Nanobody variants against a DprA winged helix domain-containing protein

The target is a DprA winged helix domain-containing protein from unclassified Acidobacteriota.

Target sequence, possibly a single domain: MQAEKPEAEQRNLLVAAALNGSEKKLYELLNTEEPLVIDDIVERSGLNSSEVLATLFTLEMKGIIRQLPGKQFSKVLL

Starting nanobody, numbered sequentially along the chain: QVQLVESGGGLVQAGDSLTLSCAASGRTDNITIMGWFRQHPGKEREFVASISLIGGTTYYADSVKGRFTISRDDVKNMVYLQMNSLKPEDTAVYYCAAVLARRSGGVRRLPLYWGQGTQVTVSS

Structure prediction before any mutation:
């Protein structure tokens, strides 16, 4: 079991604080443990699929989410 | 590696303005976000402001909204914190921070780097 680290919490805060509305919405919807498929992300976010895809691409470029096999997405473990 | 160097701190009076600068050097092309934290005497570092280097989005702690402005100069790899209407409560060591996006062996990582800090003292 990994002890809580103040540096990791500060990094997460800094990352989350720098996201725009759609980026933040998708980032908060995702988690590190249970990847979500694109269809679930579209349904839960209320954004159209084109906006979801563009936003996921941006988040992946920032290095804070990852794509997994089966068109699934999760947060990067920090 | 990335090195962050803050400058611009000092002693000022309440109501004064200061601009803090943070110069990033080294392997800076992977920096995605930069920001400022501060540490009051005897307390934990607290978030002040951040800016995304990809989209330019800014965010501020409630305690500094309307008084502080974060901005960037991508050509010089500089981030600035304009601090207006300073209060004694703003007295702290201010740290520049940067988050990088890095891959190592196919694993994406988000290391956080810190500067050494610059003292801001606001006298009443």
């Amino acid at each position: 079991m990994q002890a809580e680290k103040p540096e990791a919490e500060q990094r997460n805060l800094l990352v989350a604080a720098a996201l725009n509305g759609s980026e933040k919405k998708l980032y908060e919807l995702l988690n590190t443990e249970e990847p979500l498929v694109i269809d679930d992300i579209v349904e839960r976010s209320g954004l159209n699929s084109s906006e979801v895809l563009a936003t996921l691409f941006t988040l992946e470029m920032k290095g804070i989410i990852r794509q997994l096999p089966g068109k699934q997405f999760s947060k990067v473990l920090l | 590696q990335v090195q962050l160097v803050e400058s611009g701190g000092g002693l000022v009076q309440a109501g004064d303005s200061l601009t803090l600068s943070c110069a990033a050097s080294g392997r800076t092309d992977n920096i995605t976000i930069m920001g400022w934290f501060r540490q009051h005497p005897g307390k934990e570092r607290e978030f002040v402001a951040s800016i995304s280097l990809i989209g330019g989005t800014t965010y501020y702690a409630d305690s500094v909204k309307g008084r502080f402005t974060i901005s960037r100069d991508d050509v010089k790899n500089m981030v600035y914190l304009q601090m207006n209407s300073l209060k004694p409560e703003d007295t702290a060591v201010y740290y520049c921070a940067a988050v990088l996006a890095r891959r190592s062996g196919g694993v994406r990582r988000l290391p956080l780097y810190w500067g050494q800090g610059t003292q801001v003292t606001v006298s009443s």

All structures and effects on binding described here come from computer modelling, not from measurement.

1. The first mutant is I33V/T57F/A101V. In the starting nanobody, Ile33 rests against target Leu14, Val15 and Ala18, Thr57 meets target Ala18, and Ala101 grazes target Lys62 and Gly63. Predicted binding is stronger, and this becomes the parent sequence. Val33 keeps the same partners, Phe57 extends to target Leu19 and Asn20, and Val101 settles against target Gly63. Binder Ser52 also gains a hydrogen bond to target Lys62, and binder Ile54 reaches target Met61. The larger side chains may bury more surface, though no change can be credited alone.

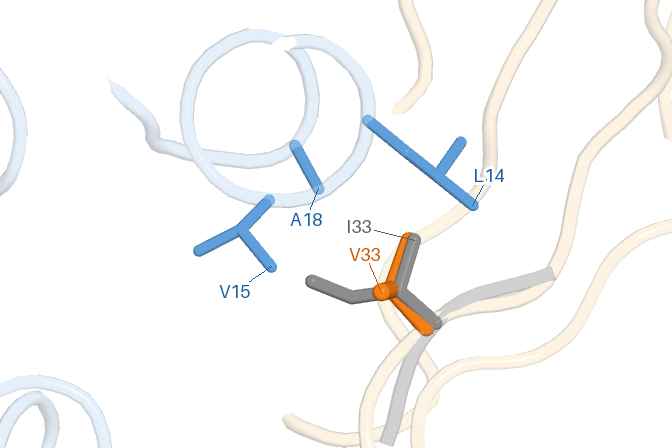
I33V beside target Leu14, Val15 and Ala18, with the old side chain gray, the new one orange and target residues blue. Throughout, dashed lines are the polar contacts of just the one model drawn; a bond that most other predictions lack is treated as absent in the text.

2. F57T reverts the residue that covers target Ala18, Leu19 and Asn20. The change is predicted to weaken binding greatly, so Phe57 stays. The mutant cannot be placed reliably on the target. In this background the ring appears important, probably because it spans the end of a target helix and the following loop, which threonine is too short to do.

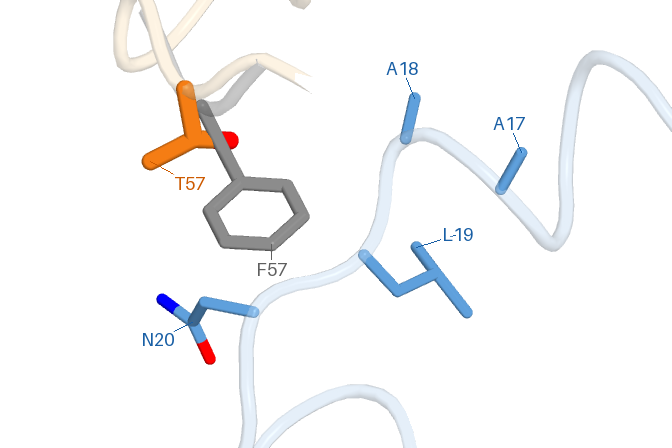
F57T overlaid on the parent's pose, near target Ala17, Ala18, Leu19 and Asn20.

3. I54W replaces an isoleucine that touches target Met61 and Lys62. Predicted binding is essentially unchanged, and the parent sequence is kept. Trp54 lies against target Lys62 and Ile64, and binder Arg109 picks up target Leu77 and Leu78. Meanwhile, the binder's Ser52 hydrogen bond disappears, Val33 leaves target Val15, and Phe57 leaves target Leu19. Gains and losses may cancel.

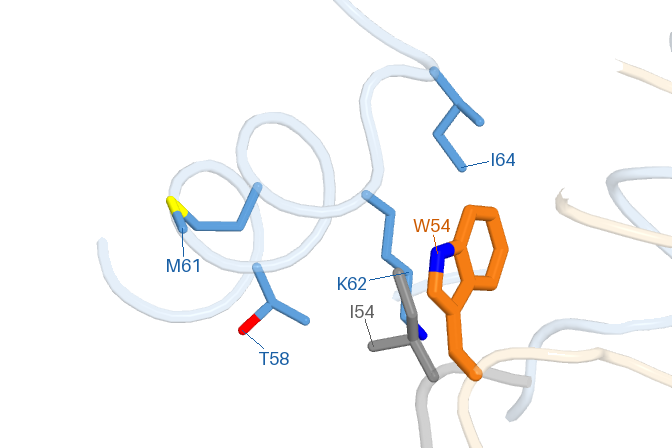
I54W with target Thr58, Met61, Lys62 and Ile64.

4. The next mutant is V33I/F57D/G106S/V107T. Binder Val33 and Phe57 sit along the target stretch from Leu14 to Asn20, while Gly106 and Val107 in CDR3 have no lasting partners. The set is predicted to destabilize the complex severely and is dropped. No dependable structure emerges. Placing a charged aspartate on a largely nonpolar patch is a plausible cause, but the other changes may contribute.

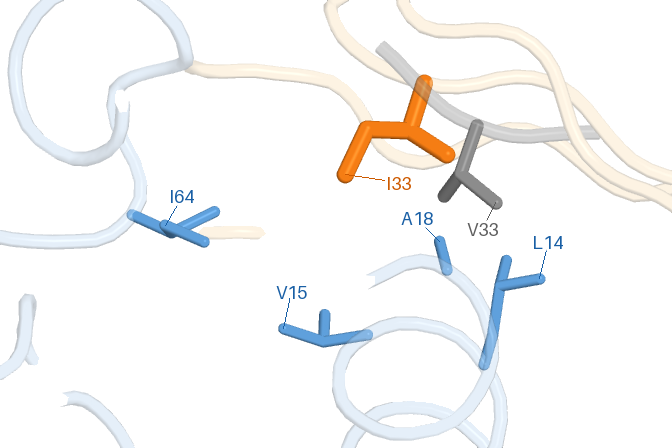
V33I with target Leu14, Val15, Ala18 and Ile64.

5. T32D/F57H/R108H/L110A alters all three binding loops. Thr32 hydrogen-bonds to the backbone of target Lys62, Phe57 covers target Ala18 to Asn20, and Leu110 touches target Leu78. Arg108 forms a salt bridge with target Glu60, bonds to the target's Ile65 backbone and contacts its Gly63 and Val76. Predicted binding is far weaker, and the parent sequence stands. The binding geometry is too uncertain to read. Losing both the phenyl ring and the long, charged arginine could account for the result.

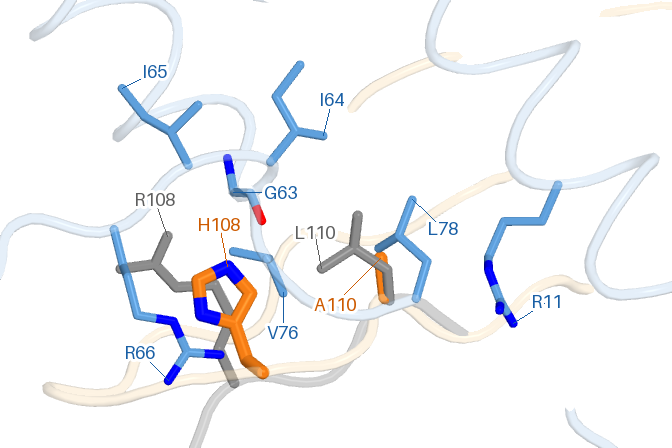
R108H/L110A overlaid on the parent's pose, near target Arg11, Gly63, Ile65, Val76 and Leu78.

6. N30Y/G106D changes a CDR1 asparagine and a CDR3 glycine, neither in regular contact with the target. The pair is predicted to weaken binding sharply and is not kept. The model finds no trustworthy arrangement, and the parent's contacts do not explain why. An effect on loop shape is possible, since glycine allows backbone angles that other residues disfavor.

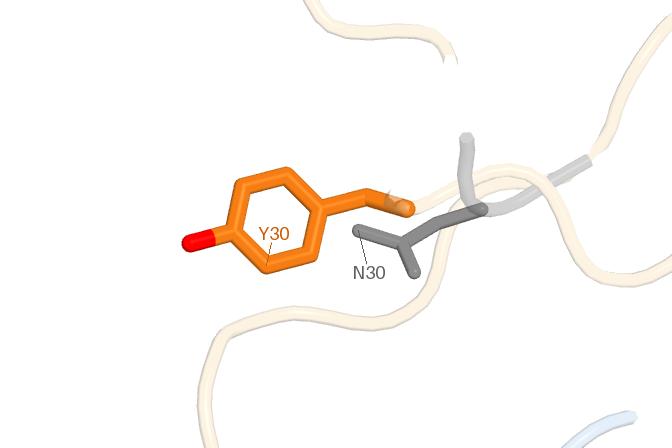
N30Y, with no target residue near enough to draw.

7. In V33T/I54W/F57Y/L110W, the outgoing Val33 touches target Leu14, Val15 and Ala18, and Ile54 touches target Met61 and Lys62. Phe57 covers target Ala18 to Asn20, and Leu110 meets target Leu78. Predicted binding is weaker, so the parent sequence remains. Thr33 hydrogen-bonds to the target's Leu14 backbone, Trp54 holds only target Lys62, and Trp110 spreads over target Val15, Ile64 and Leu78. Neither Thr33 nor Tyr57 reaches target Ala18, and binder Phe47 loses target Leu14 and Ala17. Poorer coverage of this nonpolar helix face may outweigh the additions.

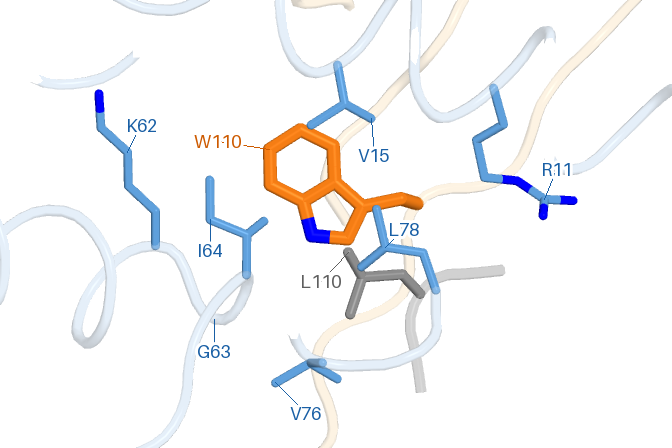
L110W among target Arg11, Val15, Ile64, Val76 and Leu78.

8. T32V/I54W replaces the threonine bonded to the target's Lys62 backbone and the isoleucine against target Met61 and Lys62. The combination is predicted to stabilize the complex and becomes the parent sequence. Val32 only brushes target Lys62, while Trp54 fits among target Leu19, Lys62 and Ile64. Binder Arg109 engages target Leu77 and Leu78, and the binder's Leu110 backbone bonds to target Arg11. Because I54W alone is neutral, T32V makes the difference in its presence, perhaps by letting the indole seat differently.

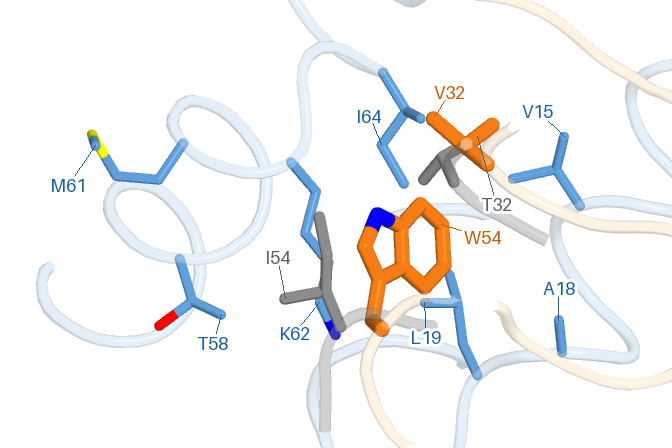
T32V/I54W with target Leu19, Met61, Lys62 and Ile64.

9. N30Y/G106D is applied to the updated parent sequence, where Asn30 and Gly106 still lack stable target partners. Predicted binding is again much weaker, and the mutant is discarded. With no reliable complex to inspect, the cause stays unresolved.

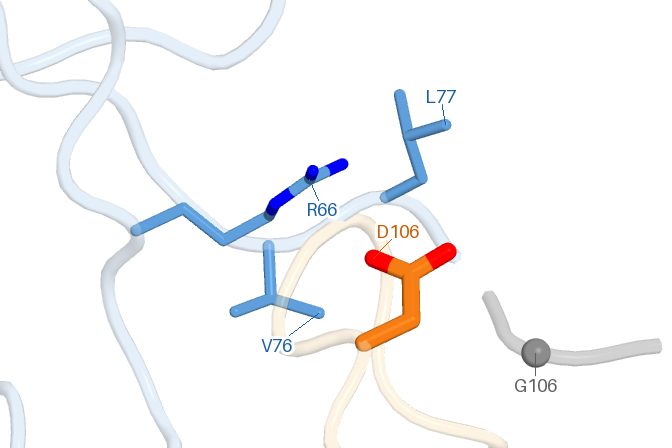
G106D overlaid on the parent's pose, near target Arg66, Val76 and Leu77.

10. M34V/L53W changes Met34, which skims target Leu14, and Leu53, which makes no consistent contact. The mutant is predicted to strengthen binding, and both changes carry forward. Val34 likewise skims target Leu14, and Trp53 finds no partner, so contacts do not explain the gain. The changes might help position their binder neighbors Val33 and Trp54.

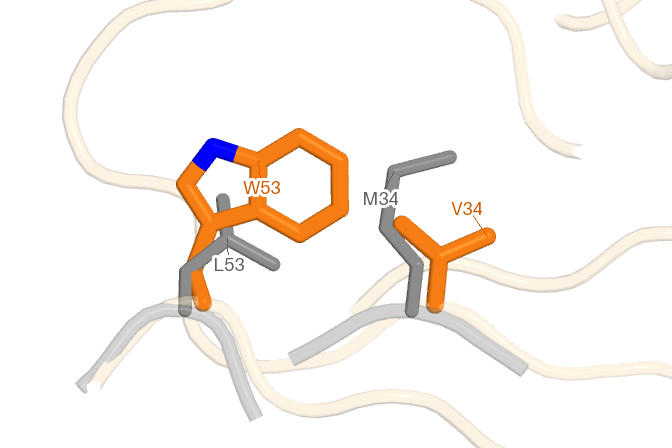
M34V/L53W, with no target residue near enough to draw.

11. S52A/R109K/L112S comes next. Ser52 touches target Ala18, Arg109 contacts target Leu78 and hydrogen-bonds to its backbone, and Leu112 lies along target Glu7, Gln10 and Arg11. Much weaker binding is predicted, leaving the parent sequence in place. Ala52 keeps its contact, but Lys109 only grazes the target's C-terminal tail and Ser112 disengages. The likely costs are the arginine's hydrogen bond and the leucine's fit against the aliphatic parts of those polar helix residues, in unknown proportion.

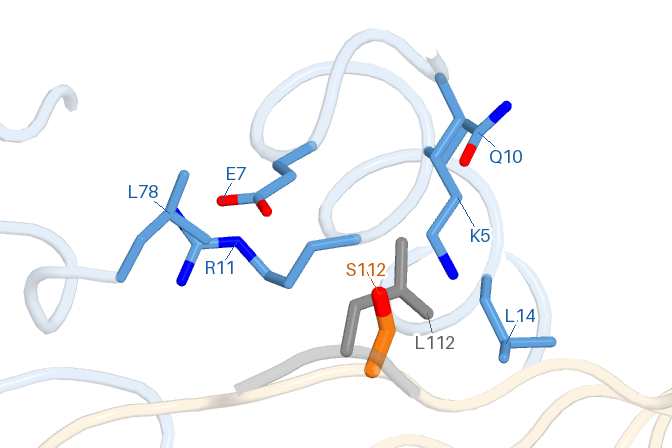
L112S with target Glu7, Gln10, Arg11 and Leu14.

12. L110A shortens a side chain that now touches target Arg11, Ile64 and Val76, at a position whose backbone hydrogen-bonds to target Arg11 and Leu77. This change is predicted to stabilize the complex and joins the parent sequence. Ala110 preserves the backbone bonds, and binder Val101 regains contact with target Gly63. The backbone seems to matter most here, and in this background a smaller side chain may let CDR3 settle closer.

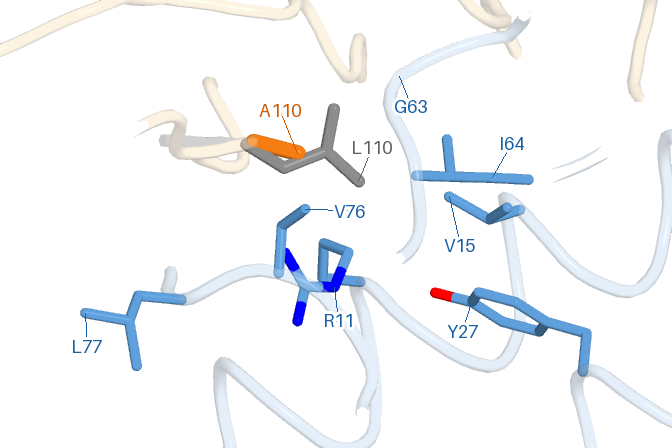
L110A with target Arg11, Ile64, Val76 and Leu77.

13. S104E/A110L changes Ser104, which has no regular partner, and Ala110, which bonds through its backbone to target Arg11 and Leu77. Predicted binding is weaker, and neither change is kept. Glu104 makes no lasting contact, while Leu110 recovers target Arg11, Ile64 and Val76. The result fits a preference for alanine in this version of the loop, although the added charge may also count.

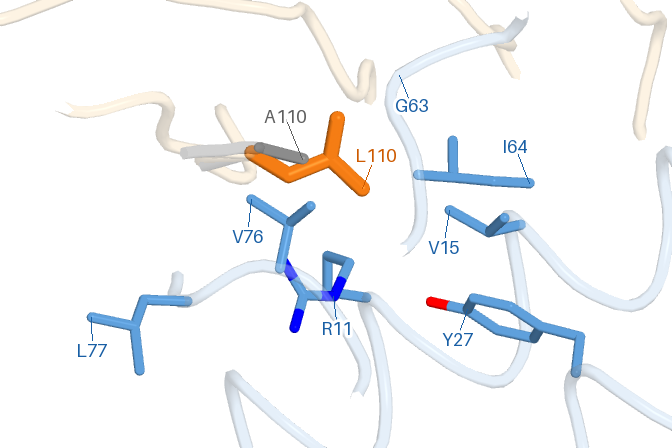
A110L with target Arg11, Ile64, Val76 and Leu77.

14. N30Y/G106D is now made in the Ala110 parent sequence, where neither Asn30 nor Gly106 holds onto the target. Once more the pair is predicted to destabilize the complex greatly, and it is set aside. No credible placement is found, so the changes accepted since mutant 9 apparently do not accommodate it.

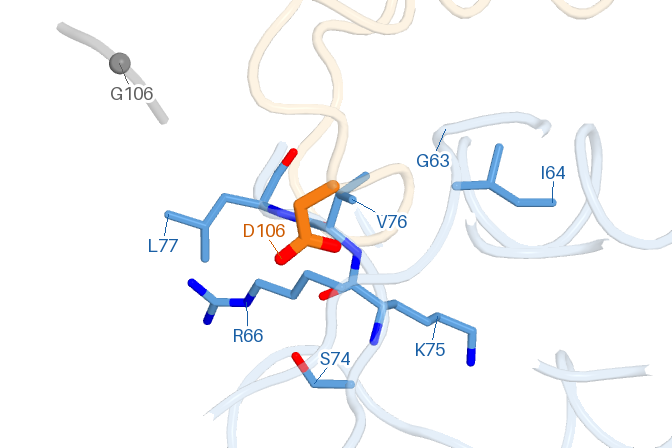
G106D overlaid on the parent's pose, near target Arg66, Lys75, Val76 and Leu77.

15. N30Y/G106D/A110L/P111Y combines that pair with changes to Ala110, backbone-bonded to target Arg11 and Leu77, and Pro111, which brushes target Leu78. Predicted binding is stronger, making this the parent sequence. Tyr30 lies across target Met61, Lys62 and Gly63 and hydrogen-bonds to the Met61 backbone. Leu110 touches target Ile64, Val76 and Leu78 and keeps the bond to target Leu77, while Asp106 and Tyr111 have no steady partners. Binder Trp54 gains target Thr58 and Met61 and binder Val107 gains target Leu77, although binder Arg108 releases target Gly63 and Ile65. Since mutant 9 also has Tyr30, Asp106 and Leu110, removing the rigid proline may be what lets the loops rearrange, but no mutant isolates P111Y.

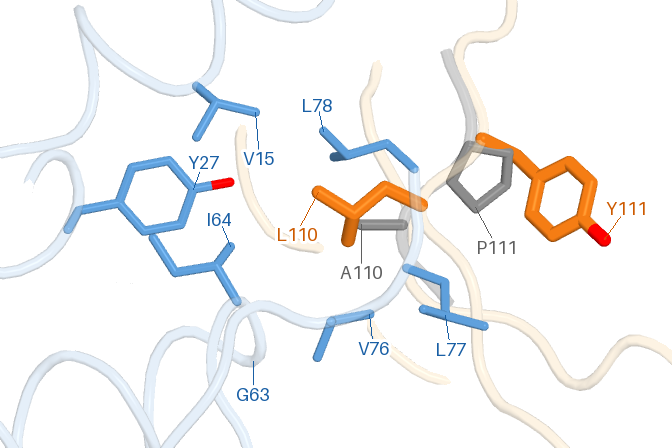
A110L/P111Y with target Ile64, Val76, Leu77 and Leu78.

16. R109I/L110M changes the residues along the target's tail. Arg109 touches target Leu77 and bonds to the Leu78 backbone, and Leu110 sits against target Ile64, Val76 and Leu78. The mutant is predicted to weaken binding greatly and is not adopted. Met110 retains the leucine's contacts and adds target Arg11, but Ile109 hardly reaches the tail, and binder Tyr30 loses target Met61 and Lys62. Together with mutant 11, this points to a need for Arg109, though other changes accompany its loss both times.

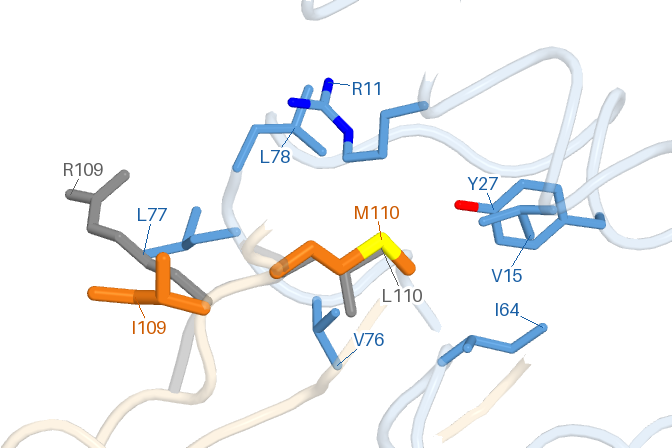
R109I/L110M with target Arg11, Ile64, Val76, Leu77 and Leu78.

17. F57M/A97F replaces the ring over target Ala18, Leu19 and Asn20 and an alanine that just reaches target Leu14. Predicted binding is far weaker, and the parent sequence is retained. The complex cannot be modelled with confidence. Flexible methionine may substitute poorly for a flat ring, or Phe97 may crowd its surroundings.

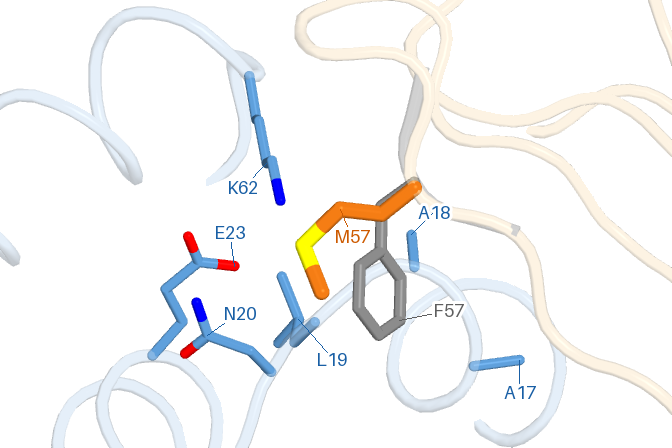
F57M overlaid on the parent's pose, near target Ala17, Ala18, Leu19 and Asn20.

The best design is mutant 15, which differs from the start by N30Y/T32V/I33V/M34V/L53W/I54W/T57F/A101V/G106D/P111Y. Its predicted binding is far stronger than the starting nanobody's, and its interface is modelled with confidence.

Final sequence: QVQLVESGGGLVQAGDSLTLSCAASGRTDYIVVVGWFRQHPGKEREFVASISWWGGFTYYADSVKGRFTISRDDVKNMVYLQMNSLKPEDTAVYYCAAVLVRRSGDVRRLYLYWGQGTQVTVSS

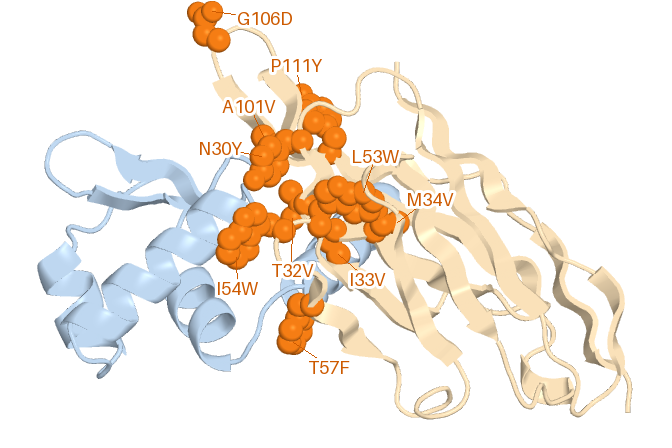
The final complex, with the target pale blue, the binder pale orange and side chains that differ from the start as orange spheres.

The predictions favor a binder that covers three parts of this target. Along the target helix from Glu7 to Ala18, they favor a nonpolar surface made of binder Val33, Val99 and Leu112 and the aromatics Phe37, Phe47, Tyr59 and Trp114, with Phe57 reaching over the helix end. Around target Thr58 to Ile64, they favor small hydrophobic Val32 and Val101 beside the large Trp54. Binder Tyr30 joins them, but is favored only in the combination that includes A110L/P111Y. At the target's tail, Val76 to Leu78, they favor hydrogen bonds to the backbone from binder Arg109 and the main chain of position 110, where the choice of alanine or leucine depends on the surrounding sequence.

The predictions argue against replacing binder Phe57, since every mutant that does so has weaker predicted binding. On the less direct evidence of combined changes, they also discourage replacing Arg109, putting polar side chains at binder positions 33 and 112, and introducing N30Y/G106D on its own.